The binder covers a broad face of β-strands, with a few adjoining loop residues, on the beta-lactamase-inhibitor-like PepSY-like domain-containing protein of Niastella yeongjuensis. All structures and binding effects here are computed, and only experiments could confirm them.

Target sequence: MEEKIADNVQKKFSKNFPGITGEVWATLRNGYEVVFKNGKVQNRVFLTRKGNIKYQISYYTEAELPADVRKRVKSEFFDYNIFCVQEINYNQAKIYLVTLEDKTTWKVLRLDDNEMEVYKEFVKG

Starting nanobody: QVQLVESGGGLVQPGRSLRLSCAASGYILRFSPVAWYRQAPGKQRELVASIFSDDNTRYADSVKGRFTISRDNGKNTVYLQMNSLKPEDTAVYYCNVDNGLYWGQGTQVTVSS

Folding the sequences together gives this model.
């Protein structure tokens, strides 16, 4: 799909995310949405009309989860497999949604700098 | 703004099939975890099927082998193919994006005995 993106927005995107190819853009009322892979991390970035990052959502697996966050999760849920991670960066706040599974349950944990809570929980069967 | 529109529900006899669609506007669904939930009258909302950023899938035990979740990034749509429908599948089905960030309005599925 071909999307017309202002030159200054494209320059700021390329500066913030060098070497990205295959990105998909959408024009929004108040800016842009762009989705792309950066190595093993899948990203969604919302940009202002001037190309500044408004917020970012990153999707990845346990291998890309920061070691300190992984330790916090495993300190309480060591018997669970970390299945996927959604990292949200907004207004300099960072939140992780970590999906765990064991034999009988799925859980989604929400973590910030200070707290870890079970955000969602489901029994498989 | 972001809109999720579910469609494809209806009234069907046991053993028949339906395909639900969740089409998004104002949000690129690629890479987002997307899940179908359902809620029957008097019951809690339950997870039915999920598709994740890498297109791996997960299913509730009650629907494994009968339901298939899939994604079409070109149409910005996620589907739930529901085969061998049973009366206990009767519920309102909801599409959910990014672990609760956006929800659809729901579509009714009724399987009459």
């Amino acid at each position: 799909m071909e999307e017309k993106i202002a030159d200054n927005v494209q320059k700021k995107f390329s500066k913030n995310f060098p070497g990205i190819t295959g990105e998909v853009w959408a024009t929004l009322r108040n800016g842009y949405e762009v989705v792309f892979k950066n190595g093993k991390v899948q990203n969604r970035v919302f940009l202002t009309r001037k190309g500044n990052i408004k917020y970012q959502i990153s999707y990845y697996t346990e291998a890309e989860l920061p070691a300190d966050v992984r330790k916090r999760v495993k300190s309480e849920f060591f018997d669970y497999n970390i299945f996927c991670v959604q990292e949200i960066n907004y207004n300099q706040a960072k939140i992780y949604l970590v999906t765990l599974e064991d034999k009988t349950t799925w859980k989604v944990l929400r973590l910030d700098d200070n707290e870890m809570e079970v955000y969602k929980e489901f029994v498989k069967g | 703004q972001v809109q999720l529109v579910e469609s494809g529900g209806g009234l069907v006899q046991p053993g028949r099939s339906l395909r639900l669609s969740c089409a998004a506007s104002g949000y690129i669904l690629r890479f987002s975890p997307v899940a179908w939930y359902r809620q029957a009258p008097g019951k809690q909302r339950e997870l039915v099927a999920s598709i994740f950023s890498d297109d791996n899938t997960r299913y509730a035990d009650s629907v494994k082998g009968r339901f298939t979740i899939s994604r079409d990034n070109g149409k910005n749509t996620v589907y739930l193919q529901m085969n061998s429908l049973k009366p206990e599948d009767t519920a309102v089905y909801y599409c959910n994006v990014d672990n609760g960030l956006y929800w659809g309005q729901g579509t009714q599925v009724t399987v009459s005995s």

Numbering runs sequentially along each chain, not by an antibody scheme. Edits are always in the binder, and each step is compared with the template, the best design so far.

Problem: What follows from R to Y at position 30 and F to H at position 31 in CDR1, with N to P at position 99 in CDR3?

Solution: The variant is far inferior by the score, with no reliable pose. In the template, R30's backbone hydrogen-bonds to target R44, F31 lies against target V35, F36, K37, Q42 and Y59, and N99 bonds to target Q86. Any of the edits could be responsible.

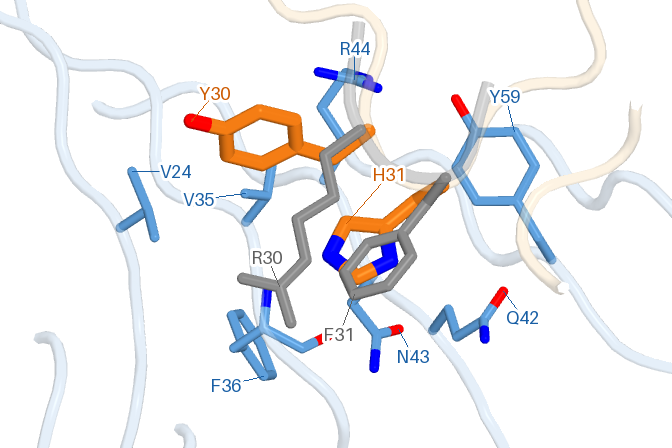
Positions 30 (R to Y) and 31 (F to H) are overlaid on the template's pose near target V35 and R44, with old side chains gray, new ones orange and target residues blue. The close-ups each come from a single predicted structure, whose polar contacts are dashed; some don't hold up in repeat predictions, and the text doesn't count them.

Problem: How does D to N at position 98, in CDR3, fare?

Solution: It is predicted to bind much worse. N98 still hydrogen-bonds to target Y59 but stops packing against it and target Q86, while binder S32 loses its bond to target R44. The negative charge probably matters so near that arginine.

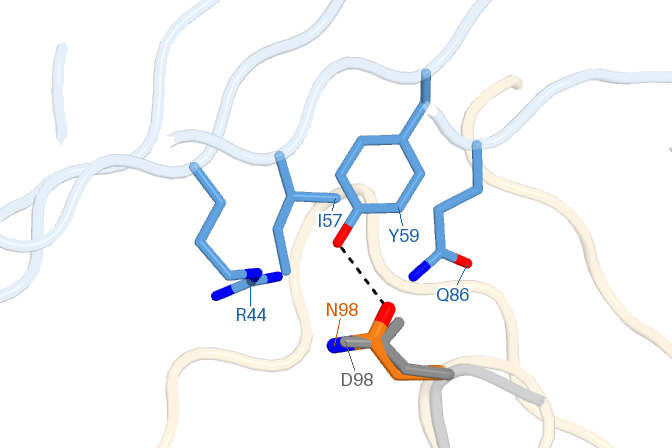
D to N at position 98 is shown with target R44, Y59 and Q86.

Problem: What if CDR1 takes Y to K at position 27, I to T at position 28 and L to Y at position 29?

Solution: Predicted binding is worse. K27 gains a salt bridge to target E33, but gives up the ring's contacts with target R44 and F46 and puts a positive charge near R44. The smaller, polar T28 loses isoleucine's packing on target V24, A26, E33 and V35. Position 29 only grazes the target either way.

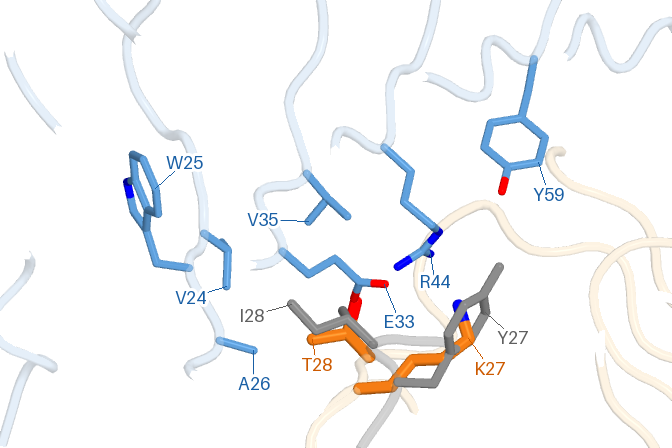
Y to K at position 27 and I to T at position 28 appear beside target E33, V35 and R44.

Problem: What comes of L to F at position 29 in CDR1 and L to F at position 101 in CDR3?

Solution: The pair is inferior by the score. F29 stays peripheral, F101 newly reaches target I88, and binder D61 loses touch with target G125. These small shifts do not explain the result.

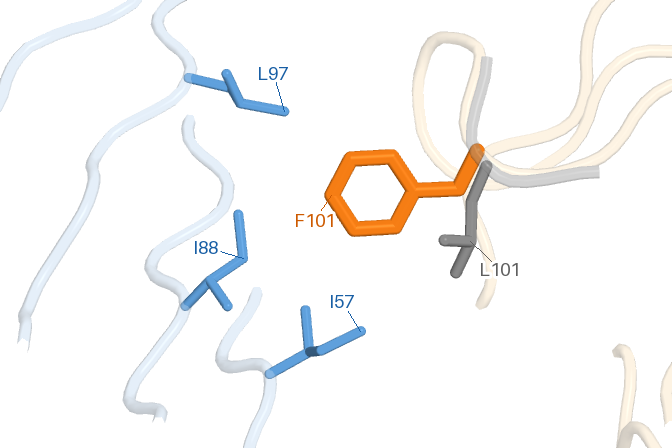
L to F at position 101 is drawn with target I57, I88 and L97.

Problem: How does CDR1 respond to F to Y at position 31 and S to D at position 32?

Solution: Predicted binding is much worse, and no dependable pose emerges. A hydroxyl may not fit where F31 meets target V35 and F36, or aspartate may fail to replace serine's bond to target R44.

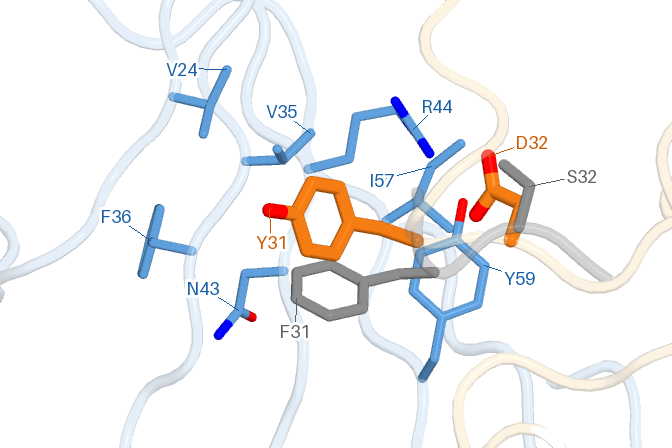
F to Y at position 31 and S to D at position 32 are overlaid on the template's pose near target V35 and R44.

Problem: What does R to I at position 58, in CDR2, do?

Solution: The design is far inferior by the score, and its pose is uncertain. R58 lies along target F83 and W106 and forms a salt bridge with target E101. Isoleucine has neither the reach nor the charge, which this template may depend on.

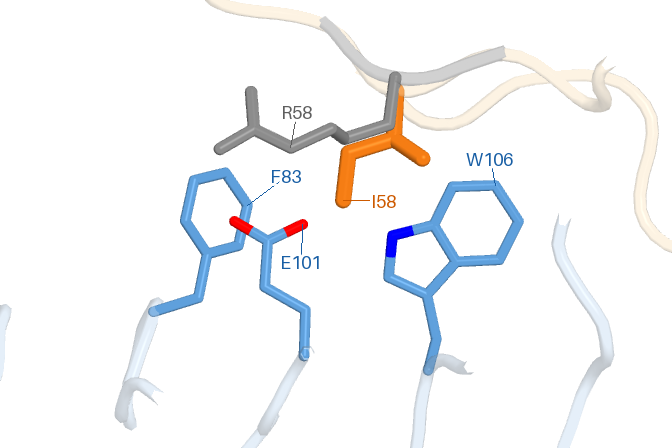
R to I at position 58 is overlaid on the template's pose beside target F83, E101 and W106.

Problem: What about Y to W at position 27 in CDR1 with S to N at position 53 in CDR2?

Solution: This variant is predicted to bind better and becomes the template. W27 gives up a hydrogen bond to target R44, but its larger ring adds target I57 to its packing on R44 and F46. N53 keeps the bond to target Q42 and now rests against it too. Either edit could supply the gain.

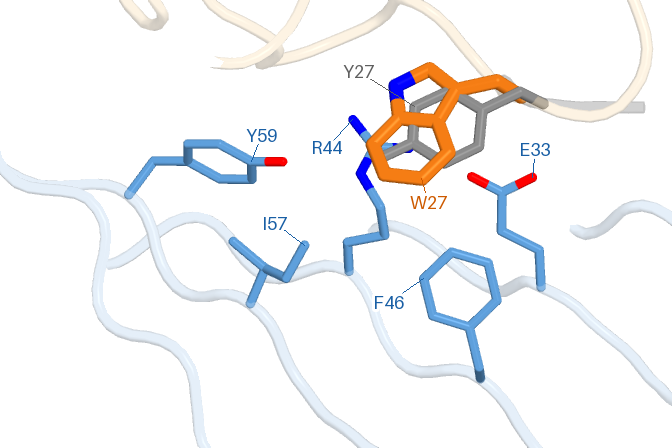
Y to W at position 27 is shown with target R44, F46 and I57.

Problem: What is the effect of S to A at position 32?

Solution: The variant is far inferior by the score. Without the hydroxyl, the bond to target R44 disappears, and binder W27 slips off target F46 and I57. Serine seems to steady CDR1 in this template.

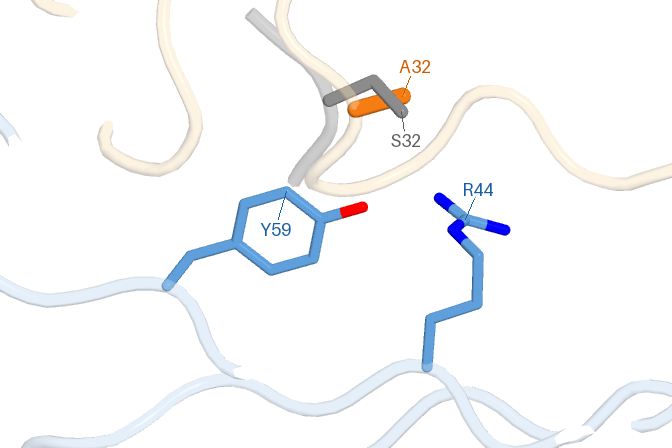
S to A at position 32 appears beside target R44 and Y59.

Problem: How do F to M at position 31 and P to T at position 33 fare in CDR1?

Solution: They are predicted to bind much worse. M31 keeps most of the ring's partners but misses target Y59. T33 makes no lasting contact, whereas proline touches target Y59 and Q86. Both edits remove packing, so the cost may be shared.

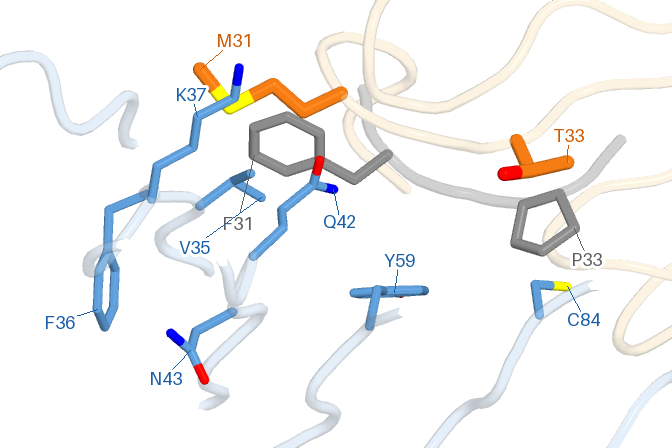
F to M at position 31 and P to T at position 33 are drawn with target V35, Y59 and C84.

Problem: What happens with P to L at position 33?

Solution: It is superior by the score and is carried forward. Leucine leaves target Y59 and Q86 for target W106, plausibly through its longer nonpolar reach. Binder S32 gains a bond to target Y59, and framework L47 pairs its backbone with target V123, suggesting that the whole nanobody settles differently.

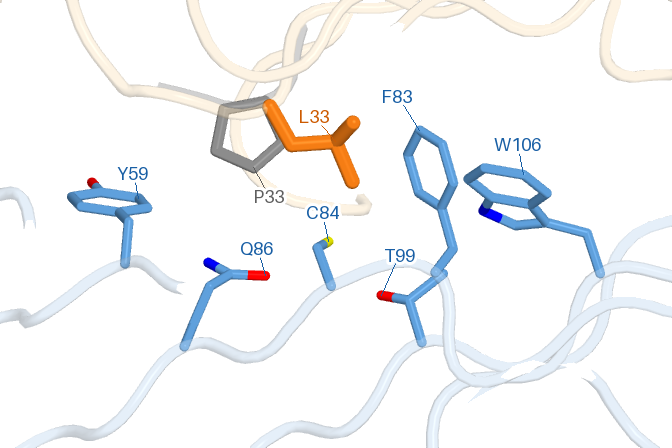
P to L at position 33 is shown with target Y59, Q86 and W106.

Problem: What does S to A at position 32 do on this template?

Solution: Predicted binding is about unchanged, and the template stays. Bonds to target R44 and Y59 vanish, but framework Y37 and R38 gain bonds to target W106 and G125, perhaps compensating. An edit that is costly with P33 is tolerated with L33.

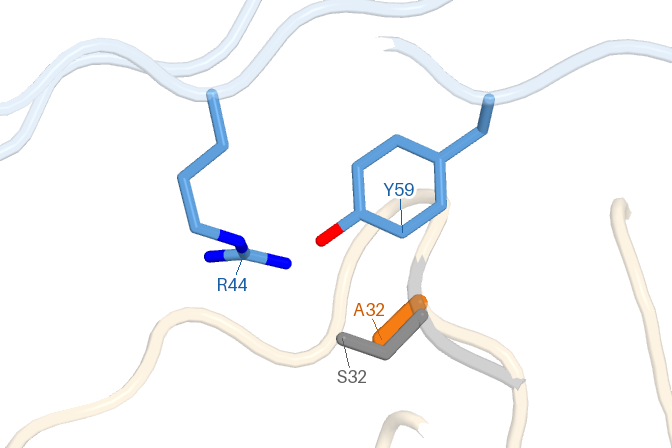
S to A at position 32 is drawn with target R44 and Y59.

Problem: How does F to L at position 52, in CDR2, compare?

Solution: It is about level by the score and is not kept. L52 leaves target F83 and C84, retains target Y59 and Y60, and bonds to target Q42 through its backbone. Binder L33 moves onto target C84, apparently filling in for the ring.

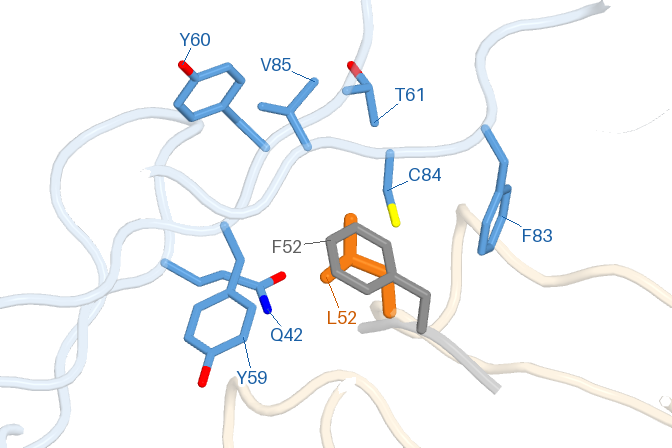
F to L at position 52 appears among target Q42, Y59, F83 and C84.

Problem: What if W to Y at position 27 joins S to A at position 32 and F to L at position 52?

Solution: The trio is predicted to bind better and becomes the template. Y27 trades contact with target I57 for a hydrogen bond to target R44, a partner that A32 gives up. The backbones of binder L52 and F31 bond to target Q42, and binder L33 shifts from target W106 onto Y59 and C84. The edits at 32 and 52 are each neutral alone, so the gain may come from tyrosine or from the combination.

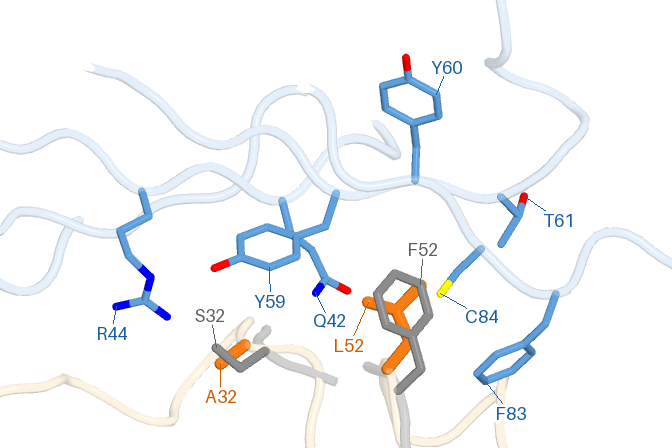
F to L at position 52 and S to A at position 32 are shown with target Q42, R44 and Y59.

Problem: What results from F to S at position 31 in CDR1 and S to Y at position 50 in CDR2?

Solution: The design is far inferior by the score. S31 bonds to target R44 but abandons target V35, F36 and K37, while Y50 adds target T99 to its contacts with F83 and W106. Losing the ring at 31 is a likely cause, though it is not tested alone.

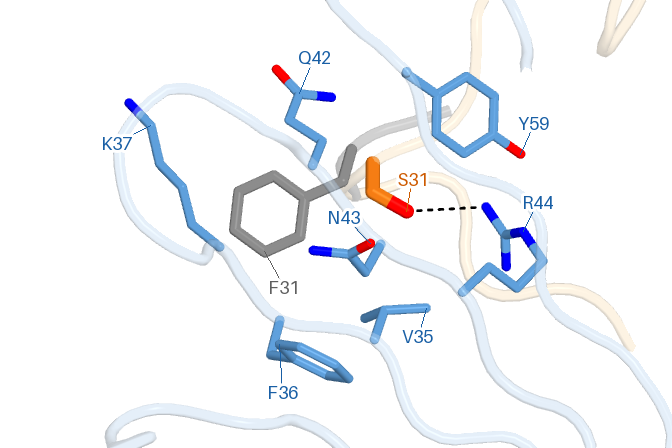
F to S at position 31 is drawn with target V35, F36, K37 and R44.

Problem: How do Y to R at position 27, I to M at position 28 and R to V at position 58 work together?

Solution: Predicted binding stays about the same, as does the template. R27 forms a salt bridge with target E33 and still packs on target R44 and F46, despite the like charge. M28 keeps isoleucine's contacts and adds target W25. V58 loses target E101 but holds F83 and W106, so that salt bridge appears dispensable in this setting.

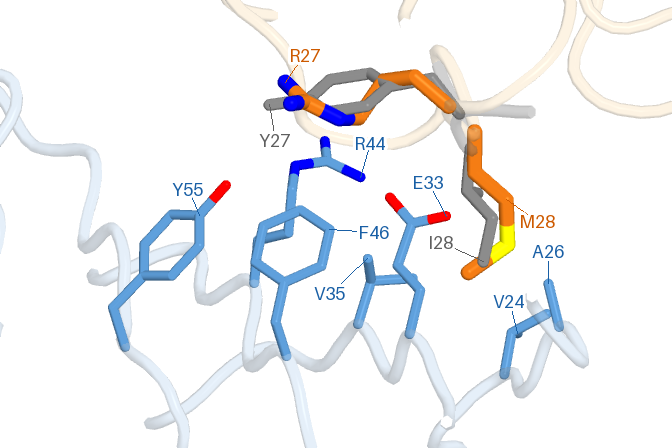
Y to R at position 27 and I to M at position 28 appear with target V24, E33, R44 and F46.

Problem: What follows from L to V at position 33 and L to I at position 52?

Solution: The variant is predicted to bind much worse. The shorter V33 misses target C84, while I52 swaps target Q42 and Y59 for F83 and C84. Both backbone bonds to target Q42 disappear. Branching next to the backbone may suit these loops poorly.

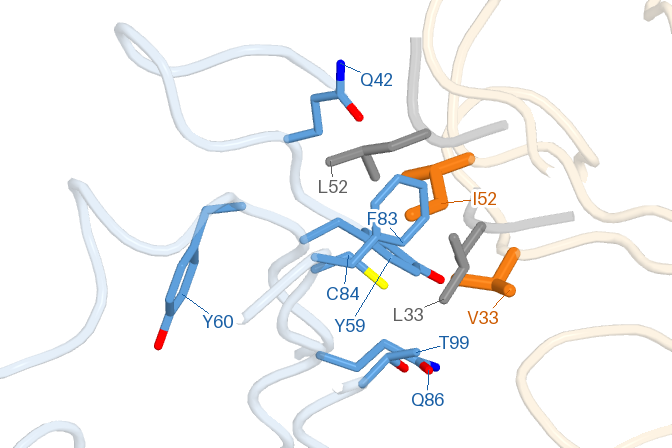
L to V at position 33 and L to I at position 52 are shown with target Q42, Y59 and C84.

Problem: What do I to L at position 28 in CDR1 and N to D at position 99 in CDR3 bring?

Solution: They are inferior by the score. L28 keeps all of isoleucine's partners. D99 retains the bond to target Q86 but loses the one to target T99, and framework contacts with target W106 and K124 thin out. This hints at a role for the amide without isolating it.

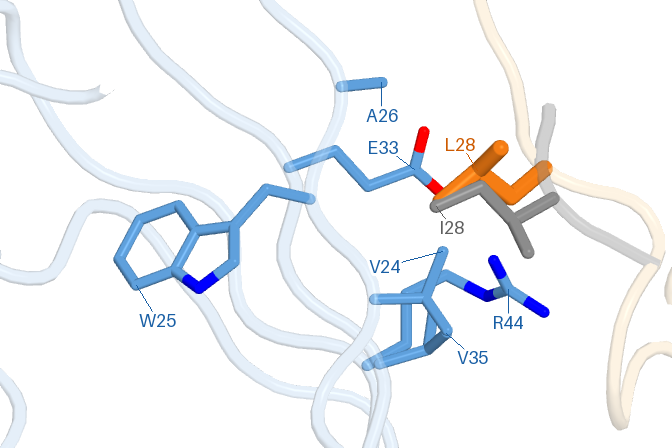
I to L at position 28 is drawn with target V24, A26, E33 and V35.

The best design comes from the step that combines Y27, A32 and L52. It also carries L33 and N53, and is predicted to bind far better than the start, with a confidently modelled interface.

Final nanobody: QVQLVESGGGLVQPGRSLRLSCAASGYILRFALVAWYRQAPGKQRELVASILNDDNTRYADSVKGRFTISRDNGKNTVYLQMNSLKPEDTAVYYCNVDNGLYWGQGTQVTVSS

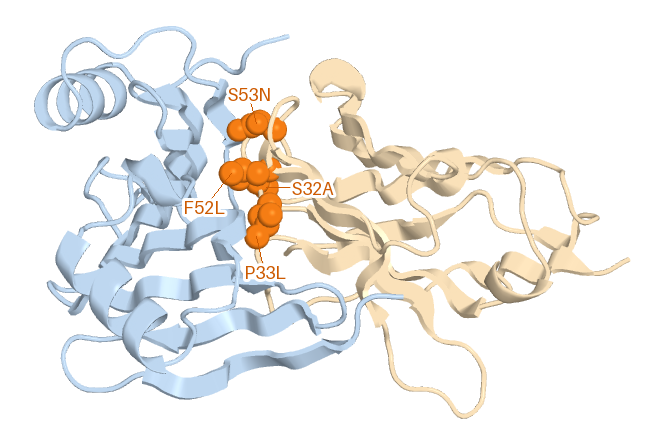
The final complex has the target in pale blue and the binder in pale orange, with side chains that differ from the start as orange spheres.

In CDR1, the predictions favor a large side chain at binder position 27, such as tyrosine, against target R44 and F46, a sizeable nonpolar one at 28 over target V24 and V35, and phenylalanine at 31 against target V35, F36 and K37. At the centre, they favor leucines at 33 and 52 around target Y59, with N53 bonding to target Q42. In CDR3, they favor an acidic D98 facing target R44 and N99 bonding to target Q86 and T99. Binder position 58 covers target F83 and W106, with arginine the safer choice, while framework Y37 and L47 engage target W106 and the C-terminal end.

The predictions argue against neutralizing D98 and, from combined edits only, against replacing F31 or putting β-branched residues at 33 and 52. Alanine at 32 is tolerated only once L33 is present, so an edit is best judged together with its neighbours.